# A nanobody against the phosphatase domain of a bacterial PNKP

The target was a polynucleotide kinase (PNKP) phosphatase domain-containing protein from Alphaproteobacteria, possibly one domain of a longer chain. The site comprised a helical face bearing both charged and nonpolar side chains, together with neighbouring loops and a short strand.

Target sequence: MTNPAKPCVVFDVDGTLAEFDAGRLGHFVHGVEKQWDAFHDAMADAPLIAPVAKLMRRLKDSGETIVICSGRPRGWAEYTIAWLRKHDLPFDGIYLRAEDQDEASDPDVKRRALAEMKADGLIPWLVIDDRSSVVEAWRAEGLVCLQCAPGDF

Starting binder, a 122-residue nanobody: QVQLQESGGGLVQAGGSLRLSCAVSGSISSINLTGWYRQAPGKQREFVASITSRGIRIYRDSVKGRFTISRDNAKNTVYLQMNSLKPEDTAVYYCNALRSRPRDDFQLYDYWGQGTQVTVSS

Predicted structure:
């Protein structure tokens, strides 16, 4: 027996809620060990994009299910969750880059996350994202996606 | 199953210090992110500080520089050192722990303590 379908609104993190772009960093290329503490600190200290956060909070206050979908590594989920909690951002679920997708494009990461959401009984009806290639990927899946920034990266 | 027990609250004058402790027991190996929240009467519970499994410390902006979160793994205890206390820090302080299993469904699994009262007089 499947659970009833649950509509949700999906928010990206980097470039959407947070002023940070961790998706381009080479995880284990040259000097990774020396940069690891600085990388973790940058994830934890990324500034909030307040207007998008305001939208998210208002949607949650209105009774929407809020889902986070990000290209950040799943193996480091605790840092992303800590950042969201630091900013009192309410969310009901989180989907991140799987460990076998280190080299995958952000659009591919998001496509897999969408499949996982559907398998979990979620039906996205609105997506907020900033990067044009990802916005195009969401729209190709038939979803309405609001592009919240210039998105030329 | 994890249980959290806070201690160290009390009454202190503005400018004073307190150290909160959170004893963690049960299935501790399943715990990842730990931290502190607070709730003043008539207000929503708000984030104060957290510490990741690798020791990265995260703070609410209004307490940064005054509060320090730390963890003693040998004692399975998380601490919140609170210095330069202000009346607006008055609240019940709750310990929180997030289960380390990142995905069991799409939901998060948190454990909460019962809370300890901190009162800062002017």

Residues are numbered sequentially along each chain, without an antibody numbering scheme. All structures and binding outcomes here came from computation, not measurement. Each mutant was built on, and compared with, the incumbent, meaning the best design up to that point. Mutations always refer to the binder.

## The helical face and the adjacent strand

The first mutant was L33I/I58Y/D105T. In CDR1, L33 lay against target I81 and A82; in CDR2, I58 touched target A82 and K86; in CDR3, D105 grazed target D120. With these mutations installed, the binder was predicted to be superior, and it became the incumbent. I33 added target E78 to its contacts, while T105 remained peripheral. Y58 spread across target A44, A82, W83 and K86 and hydrogen-bonded to the backbone of target Y79. The broad ring plausibly covered the helices better, though no mutation was tested alone.

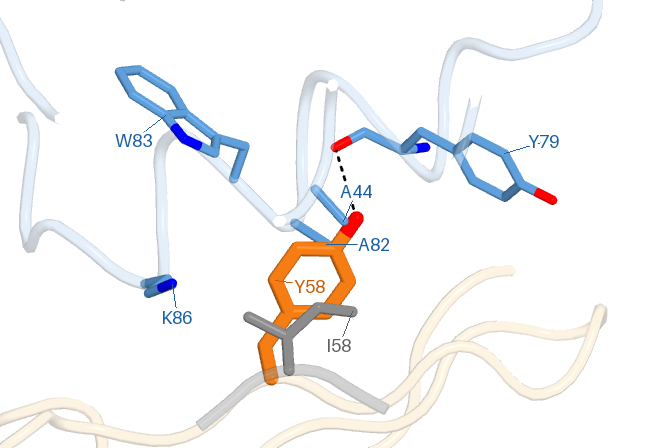
Binder mutation I58Y, with the old side chain in gray, the new one in orange, and target A44, Y79, A82, W83 and K86 in blue. Only one of the repeated predictions is pictured each time, with dashes for its possible hydrogen bonds; the description keeps to bonds found in a majority of the models.

Next came S53A/Y58T/L108F. Binder S53 had hydrogen-bonded to target E78, Y58 had covered its helical patch, and L108 in CDR3 had rested on target F91. The prediction: a worse binder. F108 reached target F91 through I94, but A53 made no lasting contact and T58 kept only target K86. Losing the ring's coverage was one plausible cost.

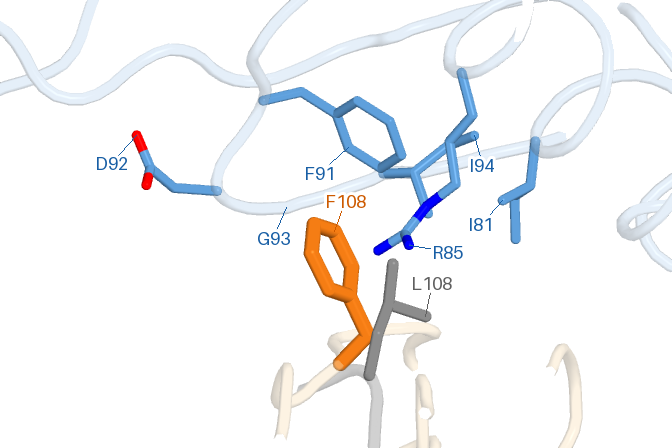
Binder L108F beside target I81, R85 and F91 through I94.

L98D/F106W altered CDR3, where L98 touched target I81 and R85, and F106 skimmed target G93, Y95 and D120. This variant was predicted to engage the target about as strongly as the incumbent did, and was not kept. D98 formed a salt bridge with target R85. W106 contacted target K6, D92, Y95, D120 and L122, and made a backbone hydrogen bond with target I94. The wider footprint brought no evident benefit.

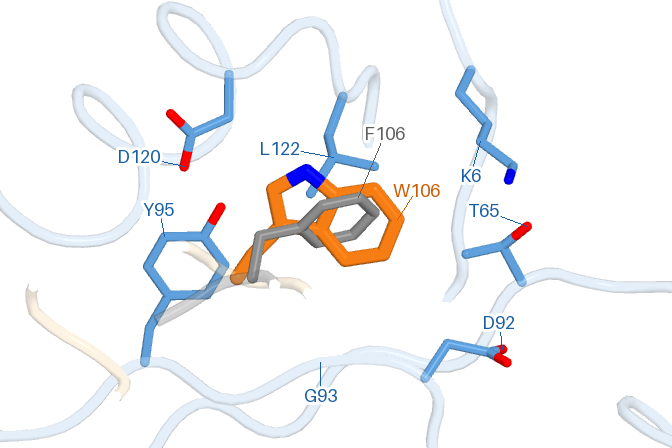
Binder F106W among target K6, D92, Y95, D120 and L122.

In T105A/D110Y, the replaced CDR3 residues were T105, which brushed target R74, I94 and D120, and D110, which formed a salt bridge with target R85. With both installed, the binder was expected to be far inferior. No reliable bound structure emerged, so new contacts could not be read. Removing the charge pair seemed the likelier cause, since T105 touched so little.

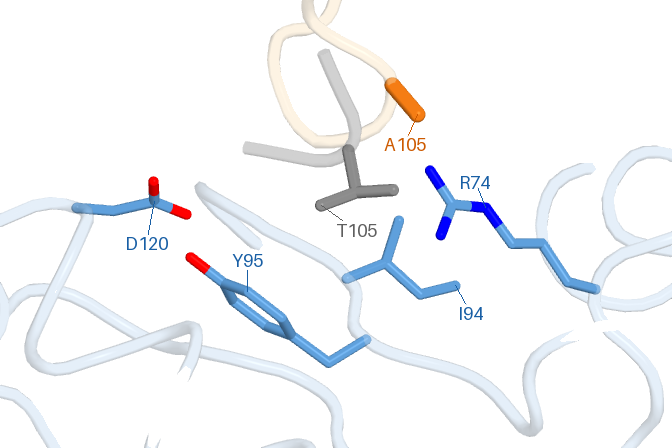
Binder T105A near target R74, I94, Y95 and D120.

S50T/F106L/L108Y changed a CDR2 serine that just reached target A82, along with F106 near target Y95 and L108 on target F91. The computed result: a much worse binder. T50 still grazed target A82, L106 lay on target Y95 and L96, and Y108 left target F91 for A77 and I81. Binder R54 also stopped packing against target E78. The larger, more polar tyrosine may have shifted the loop, but the blame could not be assigned.

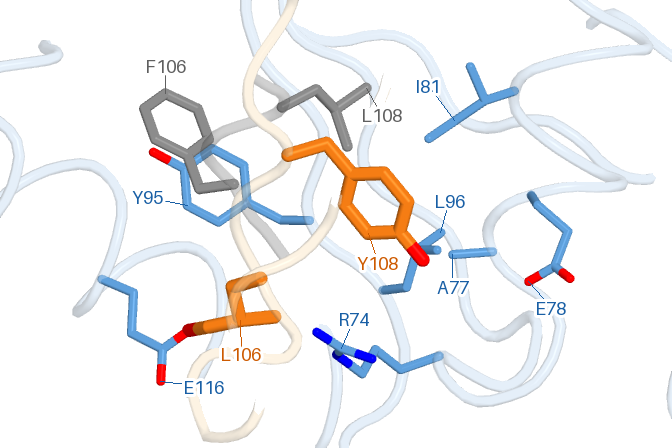
Binder F106L and L108Y near target A77, I81, Y95 and L96, with the old binder superimposed on the new pose.

## Around target E78 and Y79

S53N replaced the CDR2 serine that hydrogen-bonded to target E78. The variant was modelled as binding about as strongly as the incumbent, which stayed. N53 only skimmed that glutamate, while binder K64 gained a salt bridge with target D45. The serine's hydrogen bond therefore appeared dispensable.

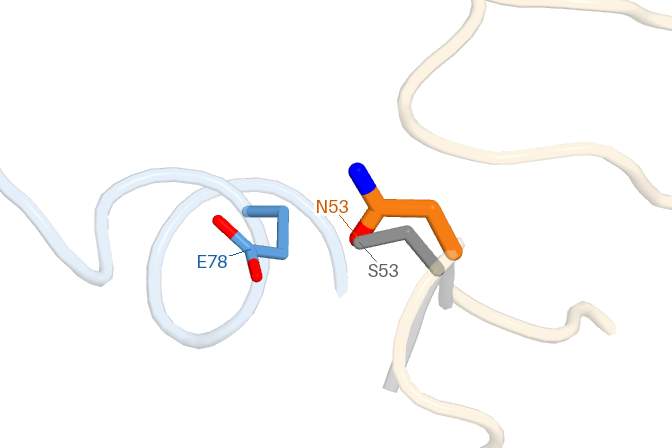
Binder S53N beside target E78.

T52H/D110R replaced T52 in CDR2, which both touched and hydrogen-bonded to target E78, and D110, the partner of target R85. With this pair installed, the predicted binder was greatly inferior, and had no trustworthy pose. Arginine at 110 would have put like charges together, and histidine may have crowded the helix.

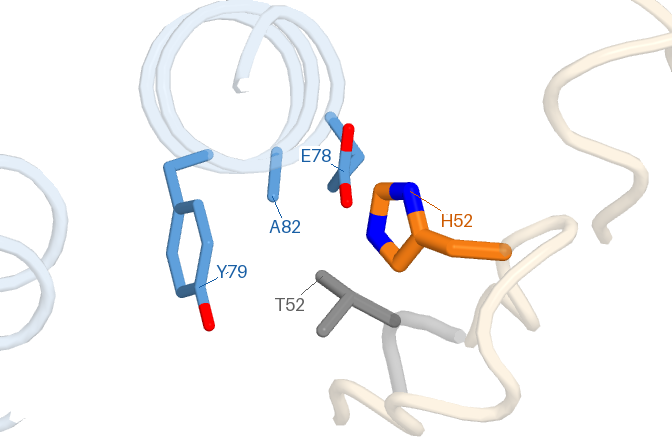
Binder T52H near target E78, Y79 and A82.

R54K exchanged one basic CDR2 residue for another. The arginine had lain along target W76, E78 and Y79, with hydrogen bonds to target G75 and E78. The prediction: essentially no change in binding, so the incumbent remained. K54 touched target G75, E78 and Y79 only lightly, suggesting that the arginine's particular contacts counted for little in this background.

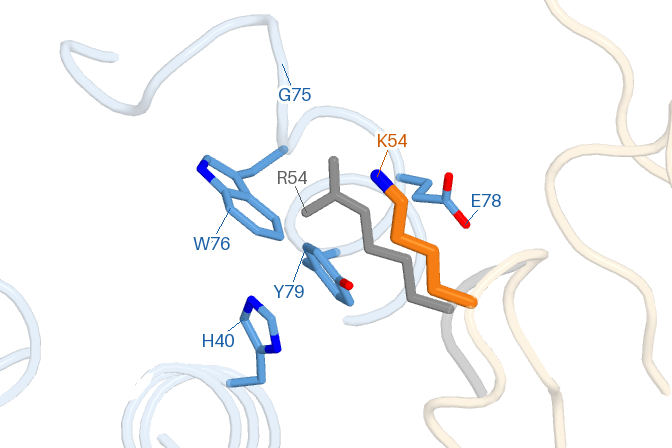
Binder R54K near target G75, W76, E78 and Y79.

I33R/I56S/T105M replaced I33, seated on target E78, I81 and A82; I56 in CDR2, resting on target Y79; and the peripheral T105. This variant was predicted to engage the target far less strongly than the incumbent did. No dependable complex could be modelled. A long cation near target R85 and the loss of nonpolar cover on target Y79 were both possible causes.

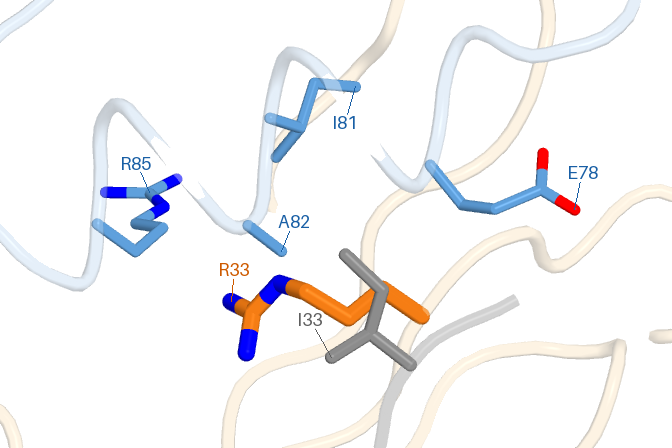
Binder I33R near target E78, I81, A82 and R85.

## Around target A82 and R85

I33Q/Y58F/T105K altered I33 on target E78, I81 and A82, Y58 with its hydrogen bond to target Y79, and T105 near target D120. With the three installed, the binder was computed to be roughly equivalent, and was set aside. Q33 kept only target A82. F58 preserved the ring's coverage without the hydrogen bond, and K105 formed a salt bridge with target D120. Gains may have offset losses, but the hydroxyl at 58 seemed inessential.

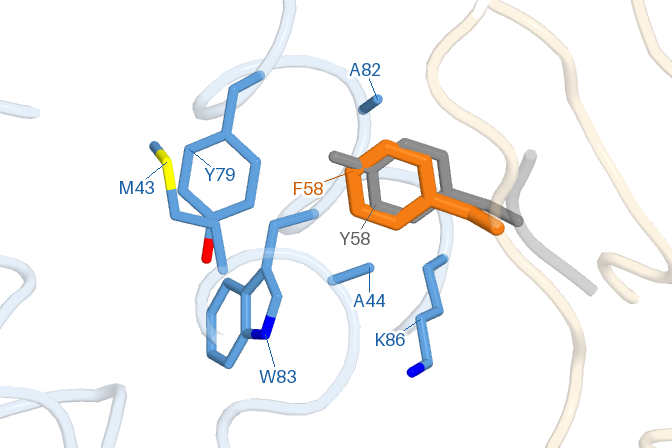
Binder Y58F beside target A44, Y79, A82, W83 and K86.

S50T/Y58F/L108M changed S50 at the edge of target A82, Y58 on the helical patch, and L108 on target F91. The modelled outcome: a worse binder. The new residues kept much the same partners, although F58 lacked the hydrogen bond and framework R60 lost its salt bridge with target D88. These contacts did not identify a culprit. S50T had now appeared in two mutants predicted to be weaker, but never alone.

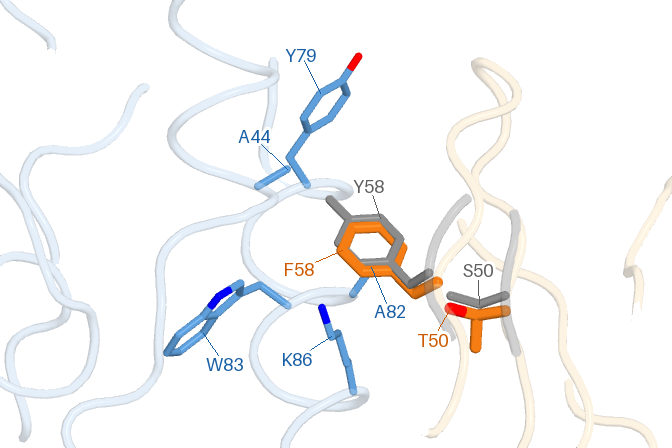
Binder Y58F and S50T near target A44, Y79, A82, W83 and K86.

D110Y, on its own, replaced the aspartate paired with target R85. The variant was expected to bind far less strongly than the incumbent, and it yielded no credible pose. This mutation alone was thus enough to account for the earlier T105A/D110Y result. Together with the mutant containing D110R, it suggested that the position needed a compact acidic side chain.

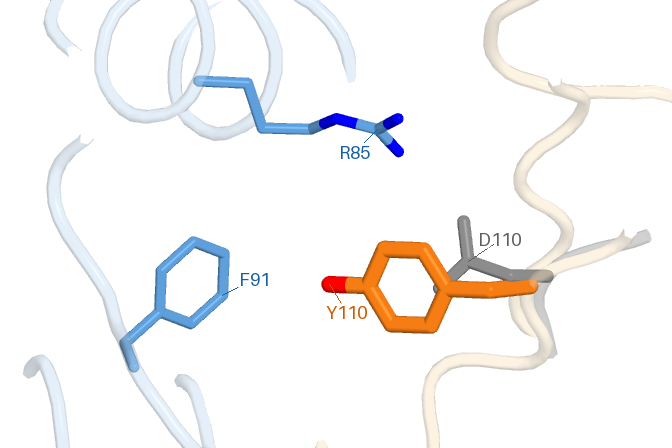
Binder D110Y near target R85 and F91.

## From target R74 along the helix

T52I/F106I replaced T52, hydrogen-bonded to target E78, and F106, in glancing contact with target G93, Y95 and D120. With both isoleucines installed, the binder was predicted to be superior, and it became the new incumbent. I52 lay against target E78 and Y79, and I106 settled on target R74, I94 and L96. Binder D104 gained a backbone hydrogen bond to target R74, and binder R54 a salt bridge with target D37. Better nonpolar fit was a reasonable explanation, though the two mutations could not be separated.

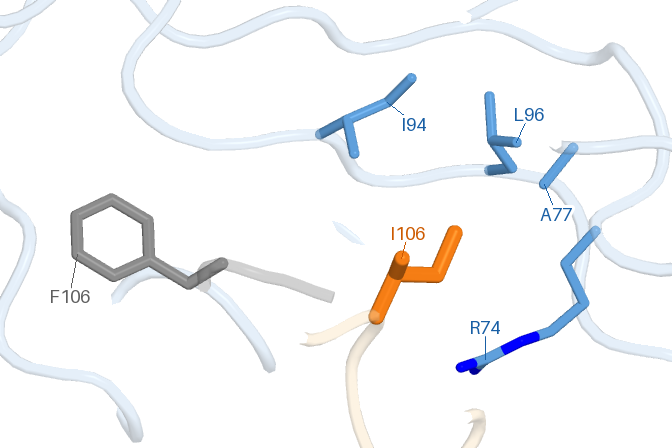
Binder F106I near target R74, A77, I94 and L96, with the old binder superimposed on the new pose.

S100I changed a CDR3 serine that had no persistent contact with the target. The prediction: a better binder, which took over as incumbent. I100 packed against target A77, E78 and I81. Because this was the only mutation, the gain belonged to it, probably because the branched hydrocarbon covered helical surface that serine had left unused.

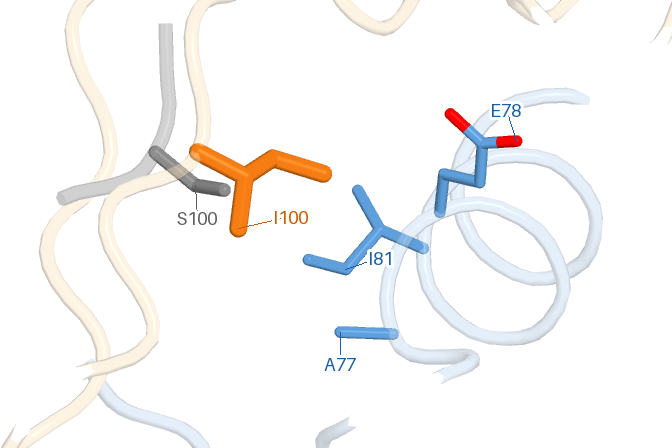
Binder S100I beside target A77, E78 and I81.

L98V/R103G shortened two CDR3 residues: L98, which rested on target R85, and R103, which grazed target R74. The variant was predicted to engage the target about as strongly as the incumbent did, and was not carried forward. V98 made only slight contact with target R85, while the backbone of G103 hydrogen-bonded to target R74. Neither original side chain appeared critical.

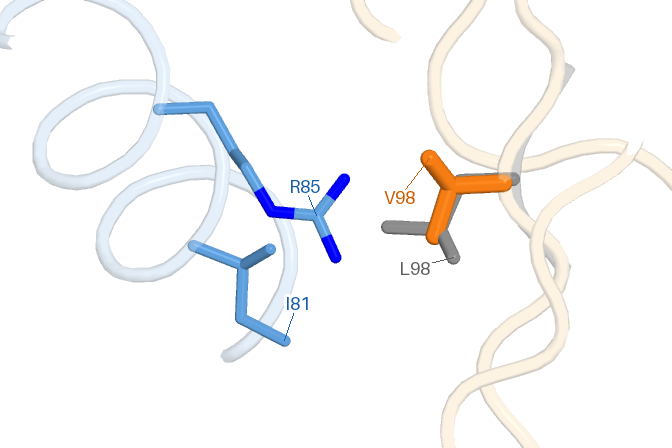
Binder L98V near target I81 and R85.

In R54S/Y59Q/I100A, R54 had by now formed a salt bridge with target E78 and lain on target Y79. Y59 in CDR2 had brushed target K86, and I100 had covered target A77, E78 and I81. With these mutations installed, the binder was computed to be inferior, and the incumbent stood. S54 hydrogen-bonded to target Y79, Q59 stayed marginal, and A100 lost steady contact. Giving up the isoleucine's packing probably hurt, and the lost charge may have contributed.

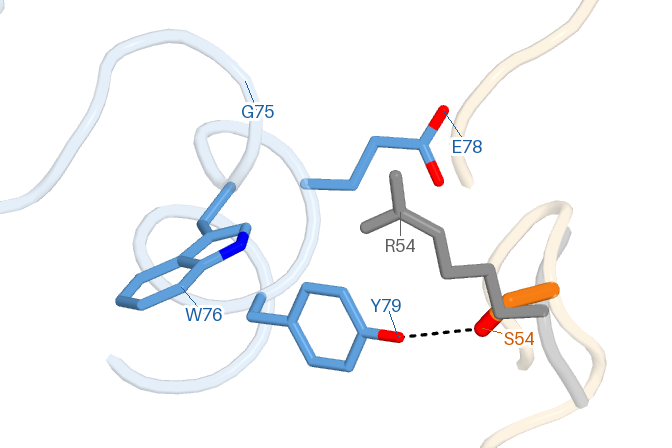
Binder R54S near target G75, W76, E78 and Y79.

## What the target asked of a binder

The best design was L33I/T52I/I58Y/S100I/D105T/F106I. It was predicted to bind far better than the starting nanobody, with a confidently modelled interface.

Final sequence: QVQLQESGGGLVQAGGSLRLSCAVSGSISSINITGWYRQAPGKQREFVASIISRGIRYYRDSVKGRFTISRDNAKNTVYLQMNSLKPEDTAVYYCNALRIRPRDTIQLYDYWGQGTQVTVSS

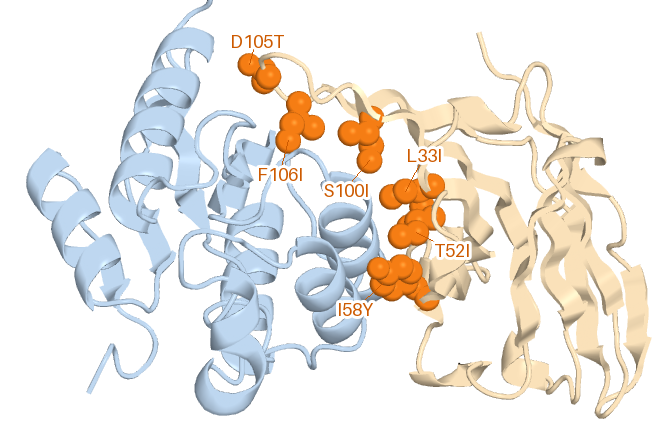
The final complex, with the target in pale blue, the binder in pale orange, and side chains that differ from the start as orange spheres.

The predictions favored nonpolar coverage of the target helix from A77 to K86. Binder I100 on target A77, E78 and I81 had the clearest support. Evidence from combined mutations also favored isoleucines at binder positions 33, 52 and 56, and an aromatic ring at 58. Beside the helix, aliphatic residues suited position 106, against target I94 and L96, and position 108, against target I81 and F91.

Among polar contacts, the predictions most strongly favored keeping binder D110 opposite target R85. The final model also paired binder R54 with target E78 and R60 with target D88, while framework F47 lay on target R85 and K86, though it was never varied. Binder positions 53, 98, 103 and 105 appeared more tolerant.

The predictions disfavored tyrosine at 110 and, less certainly, arginine at 110 or 33, small residues at 58 or 100, rings at 108, and threonine at 50. Extra contacts at the rim did not by themselves improve predicted binding.